The target is a bacterial protein containing an aspartate/glutamate/uridylate kinase domain. Its binding site spans helices, strands and loops, mixing nonpolar side chains with charged ones.

Target sequence: MAKENVLVKISGNLIENNYVISWLQQLAEKFHVVICTGGGTQINEAFEKHGFEIKFGPYGRETASFEERQIARDVLEINQLQIQDLLQEKNINAEVVIPVRNIGSVLCHINGDLFVLEGLLGFDRVCVLTELGNVDNKKIFYQQYPKIEVIGF

Starting minibinder, 63 residues: MKKDIKLSQVIEILELVFEQDMSSIEEYADQENTEEQKEELEAAKKEAEKRYIFRVLFYIENS

Predicted structure:
Amino acid sequence: MAKENVLVKISGNLIENNYVISWLQQLAEKFHVVICTGGGTQINEAFEKHGFEIKFGPYGRETASFEERQIARDVLEINQLQIQDLLQEKNINAEVVIPVRNIGSVLCHINGDLFVLEGLLGFDRVCVLTELGNVDNKKIFYQQYPKIEVIGF
Amino acid sequence: MKKDIKLSQVIEILELVFEQDMSSIEEYADQENTEEQKEELEAAKKEAEKRYIFRVLFYIENS
Repeated sequence: MAKENVLVKISGNLIENNYVISWLQQLAEKFHVVICTGGGTQINEAFEKHGFEIKFGPYGRETASFEERQIARDVLEINQLQIQDLLQEKNINAEVVIPVRNIGSVLCHINGDLFVLEGLLGFDRVCVLTELGNVDNKKIFYQQYPKIEVIGF
Repeated sequence: MKKDIKLSQVIEILELVFEQDMSSIEEYADQENTEEQKEELEAAKKEAEKRYIFRVLFYIENS
């Protein structure tokens, strides 16, 4: 396969948008696609349920404890499975990953925006899909890295 | 840098990844851990350090 690879960061809710699905179908015809699912809203809800503070720093969500990383990981695992099932249903050939890392024998959430930045080191293209209302904020956030394509839906 | 990213930016990303790995390890270590878990954490620190060093050297050599 001579296809170039592309990392696509998608918030957990956007994957159900028909324009996103159509865009992914066209992209997967031309590239080897790896989808990184987000879950910011679902993670916020889980943190609020457990009484954890929602904090963001310059590179995204900040956690202060192991438990917070595990809760975020659990949310992302659920989202991963749902997106994998949807892609299979839509016959879209793409791999789904989540922003996690092994720490010893434990799988821990890592910062999703940093995961995107790290993607610049290994992917030919890096795309961040976001809601139209967030496009400008995401472009400012990634402004030092013009190779990152922010795309609104 | 074939991907329109400067070596200095690559090093910065690698440093941030390393710092995040170490922060995760420190959070885990702040819990009550068995001796096996403490050994796993020490191995995780060494692995994070090795991964960071090897990646930095790789990009310097191939810049």

All structures and binding outcomes here are computer predictions, not measurements. Each variant carries several substitutions in the binder and is compared with the parent sequence, meaning the best design so far.

## Variant 1

After Leu14Trp and Tyr28Phe, does binding go down?

No, it is predicted to stay about level, and the parent sequence is kept. Trp14 rests on target Leu121 as leucine did, suggesting room for a larger side chain. The pose shifts, and Phe28 keeps target Phe66 while trading Val106 for Ala64, Ser65 and Arg69.

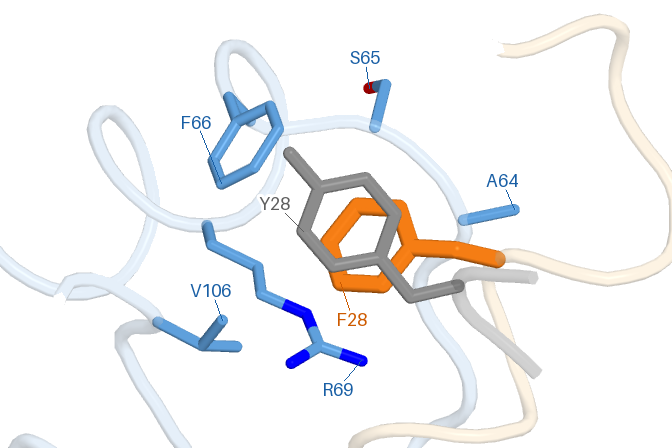
Tyr28Phe near target Phe66, Arg69 and Val106, with the old binder laid onto the new pose (old side chain gray, new orange, target residues blue). The close-ups each come from a single predicted structure, whose polar contacts are dashed; the discussion ignores those that don't recur across predictions.

## Variant 2

What happens to binding with Lys3Glu, Val17Ala, Tyr28Phe and Arg55Asn?

Predicted binding gets weaker. Position 3 loses target Lys147, position 17 loses target Leu114, and position 28 loses target Val106. Asn55 also gives up arginine's salt bridge to target Glu118. Thinner packing and the missing charge pair may both contribute.

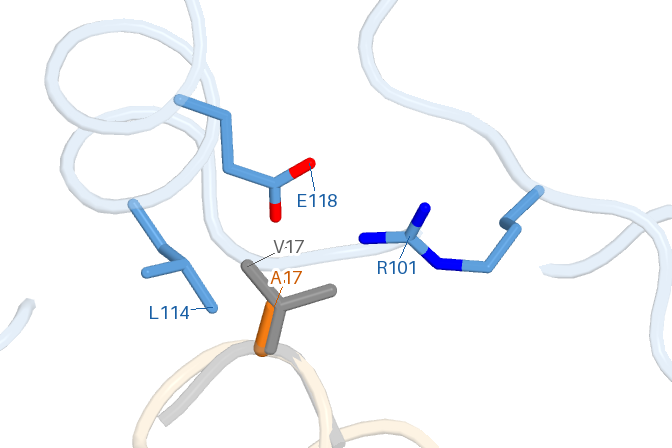
Val17Ala beside target Arg101, Leu114 and Glu118.

## Variant 3

Would you expect Glu15Lys and Tyr28Asp to strengthen, weaken or preserve binding?

They strengthen it, by this prediction, and both enter the parent sequence. Tyr28 lay against target Phe66 and Val106, whereas Asp28 forms a salt bridge with target Arg69. That pairing is the likelier cause, since position 15 makes no lasting target contact either way, though an indirect effect of its charge reversal remains possible.

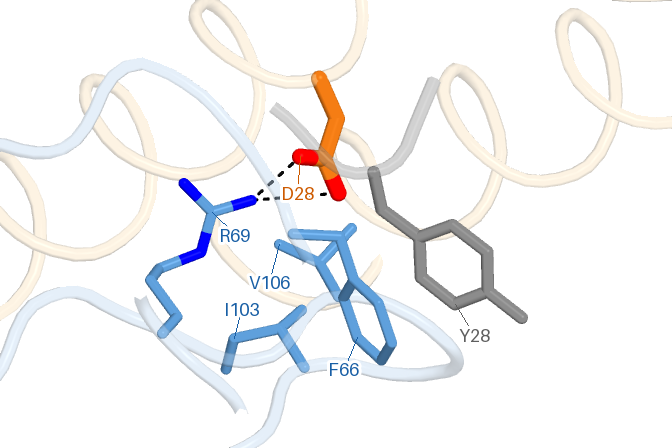
Tyr28Asp with target Phe66, Arg69, Ile103 and Val106.

## Variant 4

How do Ile13Phe, Asp21Met, Ala48Val and Tyr59Thr affect the bound state?

The modelled bound state is destabilised. Phe13 meets the same target residues as isoleucine: Leu117, Glu118, Leu121 and Tyr145. Met21 exchanges a salt bridge to target Arg101 for broader packing, and Val48 settles against target Ile103. Thr59, however, loses tyrosine's hydrogen bond to the backbone of target Leu121. That loss, or an awkward fit of the ring at 13, may outweigh the added packing.

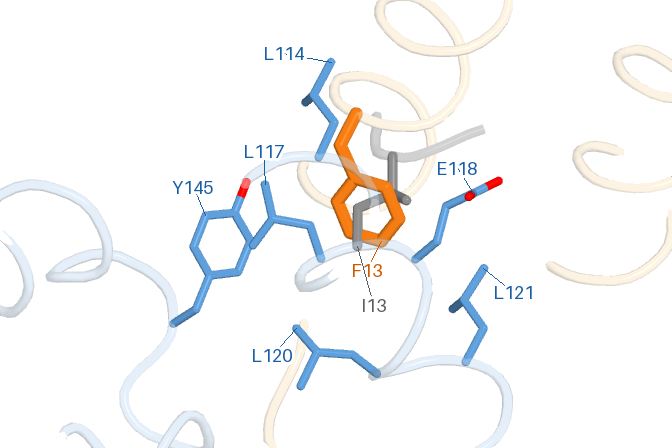
Ile13Phe among target Leu117, Glu118, Leu121 and Tyr145.

## Variant 5

Does binding fall after Lys2Glu, Ser24Asp, Asp28Asn and Leu41Glu?

Yes, predicted binding falls sharply. No reliable pose emerges, so only the old contacts offer clues. Lys2 paired with target Asp124, Asp28 paired with target Arg69, and Ser24 hydrogen-bonded to the backbone of target His109. Neither Glu2 nor neutral Asn28 can keep its salt bridge, which may account for part of the drop.

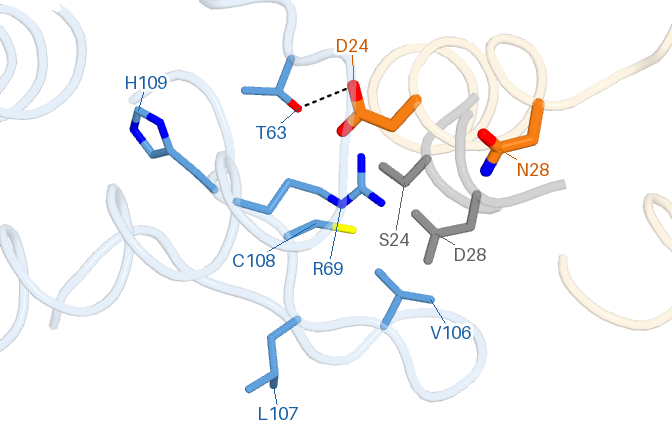
Ser24Asp and Asp28Asn with target Arg69, Cys108 and His109.

## Variant 6

What happens if we choose Val10Gly and Arg51Asn?

Predicted binding is roughly unchanged, so the parent sequence stays. Gly10 only grazes target Leu121, against which valine packed. Asn51 loses target Ile103 but removes a positive charge near target Arg101. Relief of that repulsion may offset the lost packing, or these contacts may simply matter little.

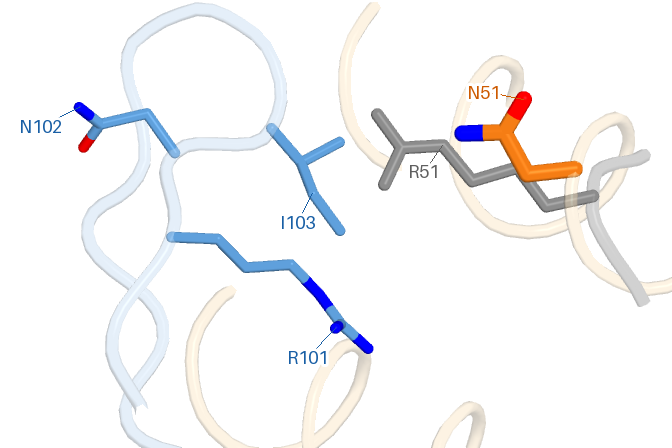
Arg51Asn near target Arg101, Asn102 and Ile103.

## Variant 7

What is your best estimate for Ser24Met with Arg55Ser: stronger, weaker or similar binding?

Much weaker, by the computed estimate. Met24 lies against target Arg69 and Ile103 but lacks serine's hydrogen bond to the target His109 backbone. Ser55 loses the salt bridge to target Glu118. The new packing seems a poor exchange for these polar interactions.

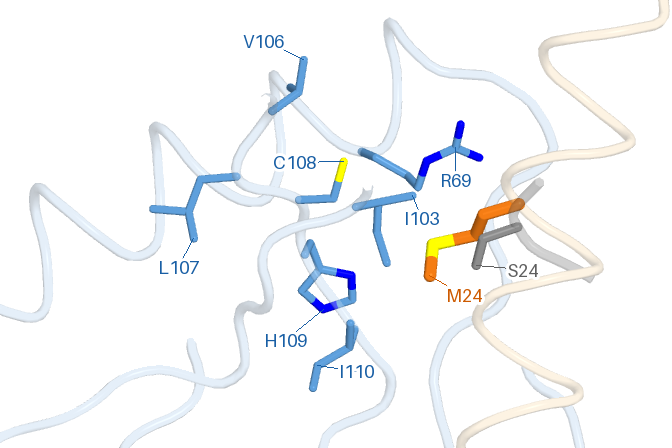
Ser24Met with target Arg69, Ile103, Cys108 and His109.

## Variant 8

How would you characterise the impact of Lys2Glu, Ile5His, Leu41Met and Arg51Glu on the bound state?

It is predicted to be destabilised. Glu51 turns a like-charge encounter with target Arg101 into a salt bridge, and Met41 makes fuller contact with target Val106. Meanwhile, Glu2 loses the pairing with target Asp124, and His5 leaves target Leu120. Loosening the binder's N-terminal loop plausibly costs more than the second helix gains.

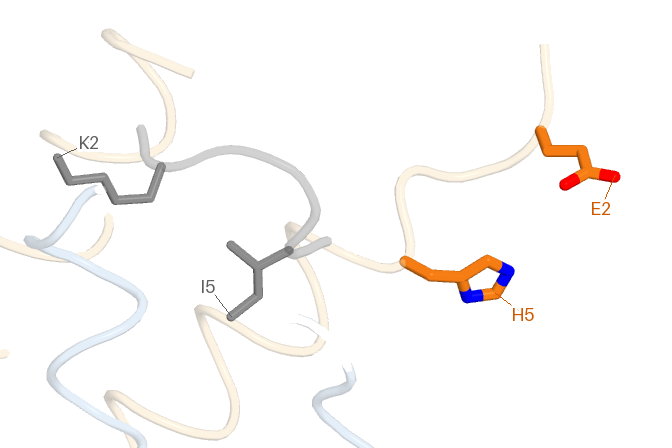
Lys2Glu and Ile5His, with the old binder laid onto the new pose and no target residue near enough to draw.

## Variant 9

With Leu16Ile, Gln20Ser, Ser24Thr and Arg55Val, does binding decrease?

Yes, the predicted decrease is large, and the binder cannot be placed with confidence. Previously, Leu16 and Gln20 covered target Leu114, Gln20 and Ser24 bonded to the target His109 backbone, and Arg55 paired with target Glu118. Shorter side chains at 20 and 55 probably cannot reach these partners, and β-branched residues may also suit the helices less well.

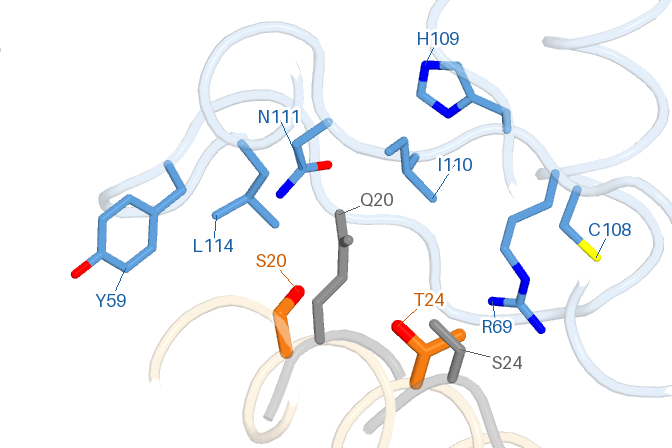
Ser24Thr and Gln20Ser with target His109, Asn111 and Leu114.

## Variant 10

What do Asp4Lys and Leu14Tyr do to binding?

They make it much weaker in the prediction. Asp4 touched target Lys147, whereas Lys4 makes no stable contact, perhaps because like charges repel. Tyr14 still meets target Leu121. Since tryptophan is tolerated there in variant 1, size alone is an unlikely cause, and the contacts do not fully explain so large a drop.

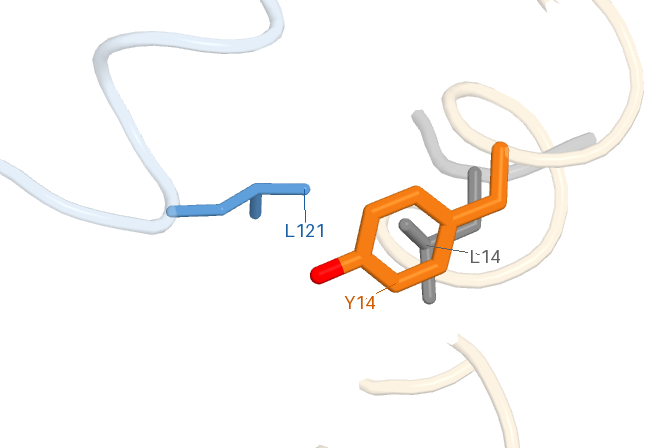
Leu14Tyr beside target Leu121.

## Variant 11

Should Lys2Phe, Glu12Leu, Ser24Ala and Arg55Asn strengthen, weaken or preserve binding?

They are expected to weaken it greatly. Salt bridges from position 2 to target Asp124 and from position 55 to target Glu118 disappear. Ala24 touches target Arg69 and Cys108 but has no hydroxyl for the His109 backbone. Position 12 only brushes target Tyr145 before and after, so the polar losses are the likelier explanation.

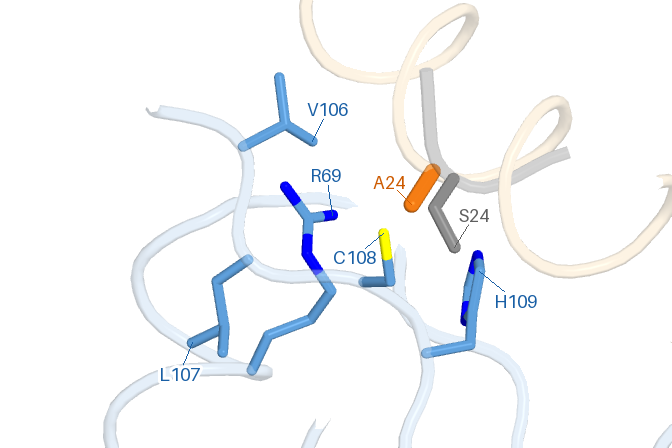
Ser24Ala with target Arg69, Cys108 and His109.

## Variant 12

How does the bound state respond to Glu27Asp, Glu32Ala, Lys50Gln and Tyr59Phe?

It is strongly destabilised in the model. Asp27 keeps glutamate's charge but is one carbon shorter, and it loses both the salt bridge to target Arg69 and contact with target His109. Phe59 sits against target Leu121 without the hydroxyl that bonded to its backbone. Positions 32 and 50 have no consistent target partners, which points to reach at 27 or hydrogen bonding at 59.

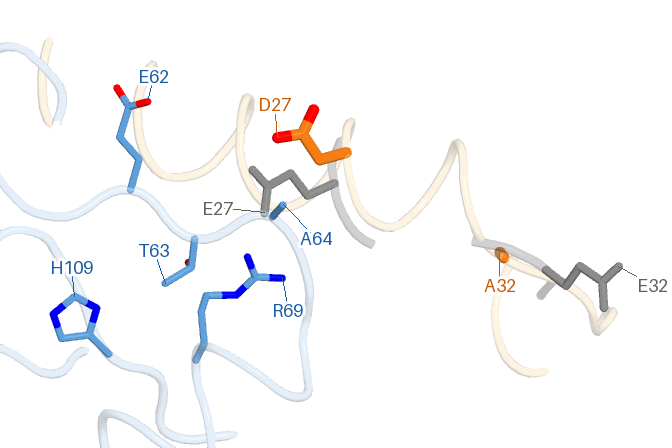
Glu27Asp and Glu32Ala, with target Thr63, Ala64, Arg69 and His109.

## Variant 13

After Lys2Pro, Ile5Val, Asp21Met and Ser24Gln, does binding go down?

No, predicted binding goes up instead, and all four join the parent sequence. Met21 gives up aspartate's salt bridge and spreads across target Arg101, Ile103, Cys108 and Ile110, a largely nonpolar patch. Gln24 retains serine's hydrogen bond to the target His109 backbone while extending its packing from Cys108 to Arg69 and His109. Pro2 trades target Asp124 for Leu121, and Val5 keeps target Leu120. Broader packing with the hydrogen bond intact may explain the gain, though no substitution is tested alone.

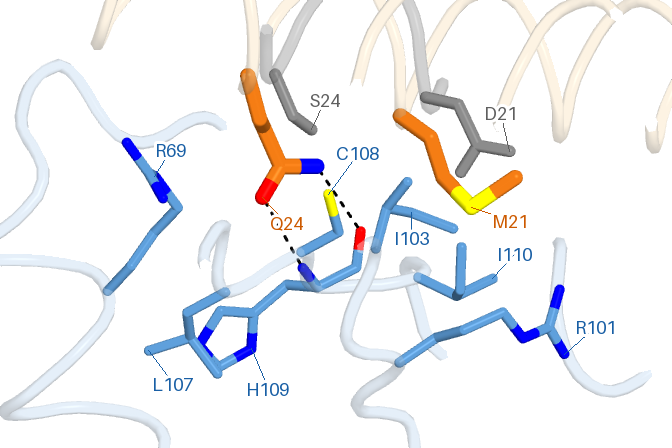
Ser24Gln and Asp21Met with target Arg69, Arg101, Ile103, Cys108, His109 and Ile110.

## Variant 14

What happens to binding if we go with Pro2Ala, Ala44Asn, Arg51Tyr and Tyr59Ser?

Computed binding gets much weaker. Ala2 and Ser59 both lose target Leu121. Asn44 and Tyr51 gain hydrogen bonds to target Ser105 and Glu118 respectively, but both leave target Ile103. Such bonds compete with water and may not repay the lost nonpolar contacts.

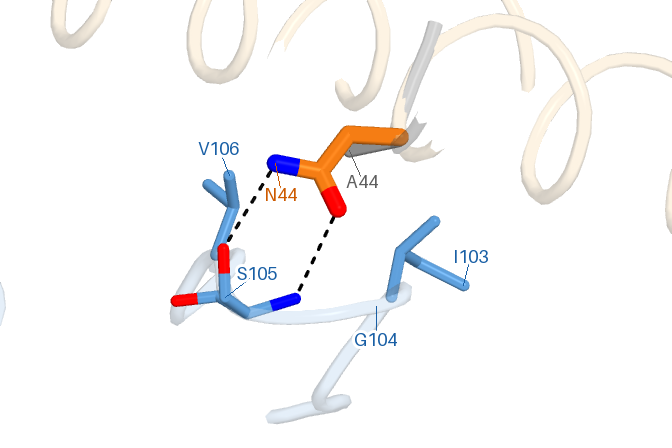
Ala44Asn beside target Ile103, Ser105 and Val106.

## Variant 15

Do you estimate that Gln20Asn and Gln24Leu strengthen, weaken or preserve binding?

They weaken it, by this prediction. The shorter Asn20 keeps target Leu114 but loses Ile110 and Asn111, including the backbone hydrogen bond. Leu24 touches the same residues as glutamine, but its side chain cannot bond to the target His109 backbone. Together, these changes suggest that polar groups reaching the target backbone add something beyond packing.

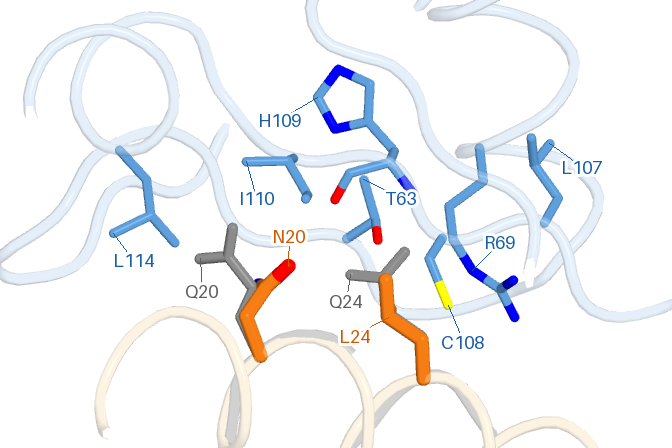
Gln24Leu and Gln20Asn with target Arg69, His109, Ile110 and Leu114.

## Variant 16

What is the impact of Leu14Tyr, Asp28Glu, Leu41Phe and Glu47Asp on the bound state?

The modelled complex is greatly destabilised. Glu28 lies against target Phe66 and Val106 instead of pairing with Arg69, so the same charge on a longer side chain appears misplaced. Tyr14 and Asp47 keep target Leu121 and Ile103 respectively, and Phe41 adds contact with target Val106. Elsewhere, binder Gln9 loses its hydrogen bond to the target Gln144 backbone. The lost polar contacts are plausible causes, as is Tyr14, which also appears in variant 10.

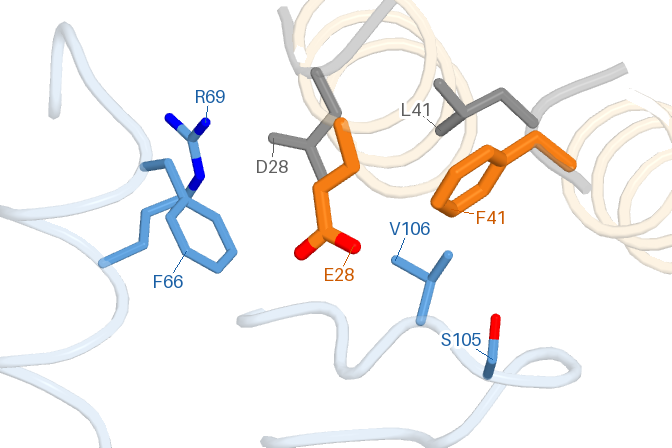
Asp28Glu and Leu41Phe with target Phe66, Arg69 and Val106.

## What this target wants

The best design is variant 13, predicted to bind far better than the start, with a confidently modelled interface. It carries Lys2Pro, Ile5Val, Glu15Lys, Asp21Met, Ser24Gln and Tyr28Asp.

Final sequence: MPKDVKLSQVIEILKLVFEQMMSQIEEDADQENTEEQKEELEAAKKEAEKRYIFRVLFYIENS

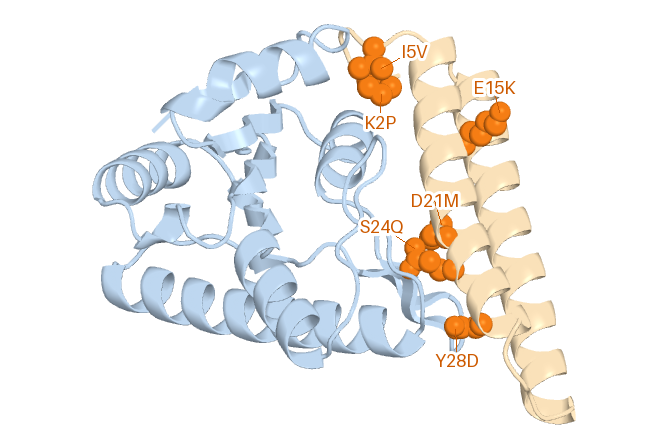
The final complex, with the target pale blue, the binder pale orange and side chains that differ from the start as orange spheres.

The predictions favor a nonpolar face on the binder's first helix. Ile13, Leu14, Leu16 and Val17 cover the target helix bearing Leu114, Leu117 and Leu121, while binder Met21 covers the patch around target Ile103. In the binder's N-terminal loop, nonpolar Pro2 and Val5 extend this surface.

They also favor polar side chains of suitable length: glutamines at binder positions 20 and 24 for the target backbone, and binder Glu27 and Asp28 for target Arg69. On the second helix, they favor Arg55 for target Glu118 and Tyr59 for the target Leu121 backbone, as every variant replacing either has weaker predicted binding.

The predictions argue against removing the hydrogen bond at binder position 24, interchanging aspartate and glutamate at 27 or 28, placing tyrosine at 14, or detaching the N-terminal loop. Because the substitutions come in groups, each of these preferences remains an inference.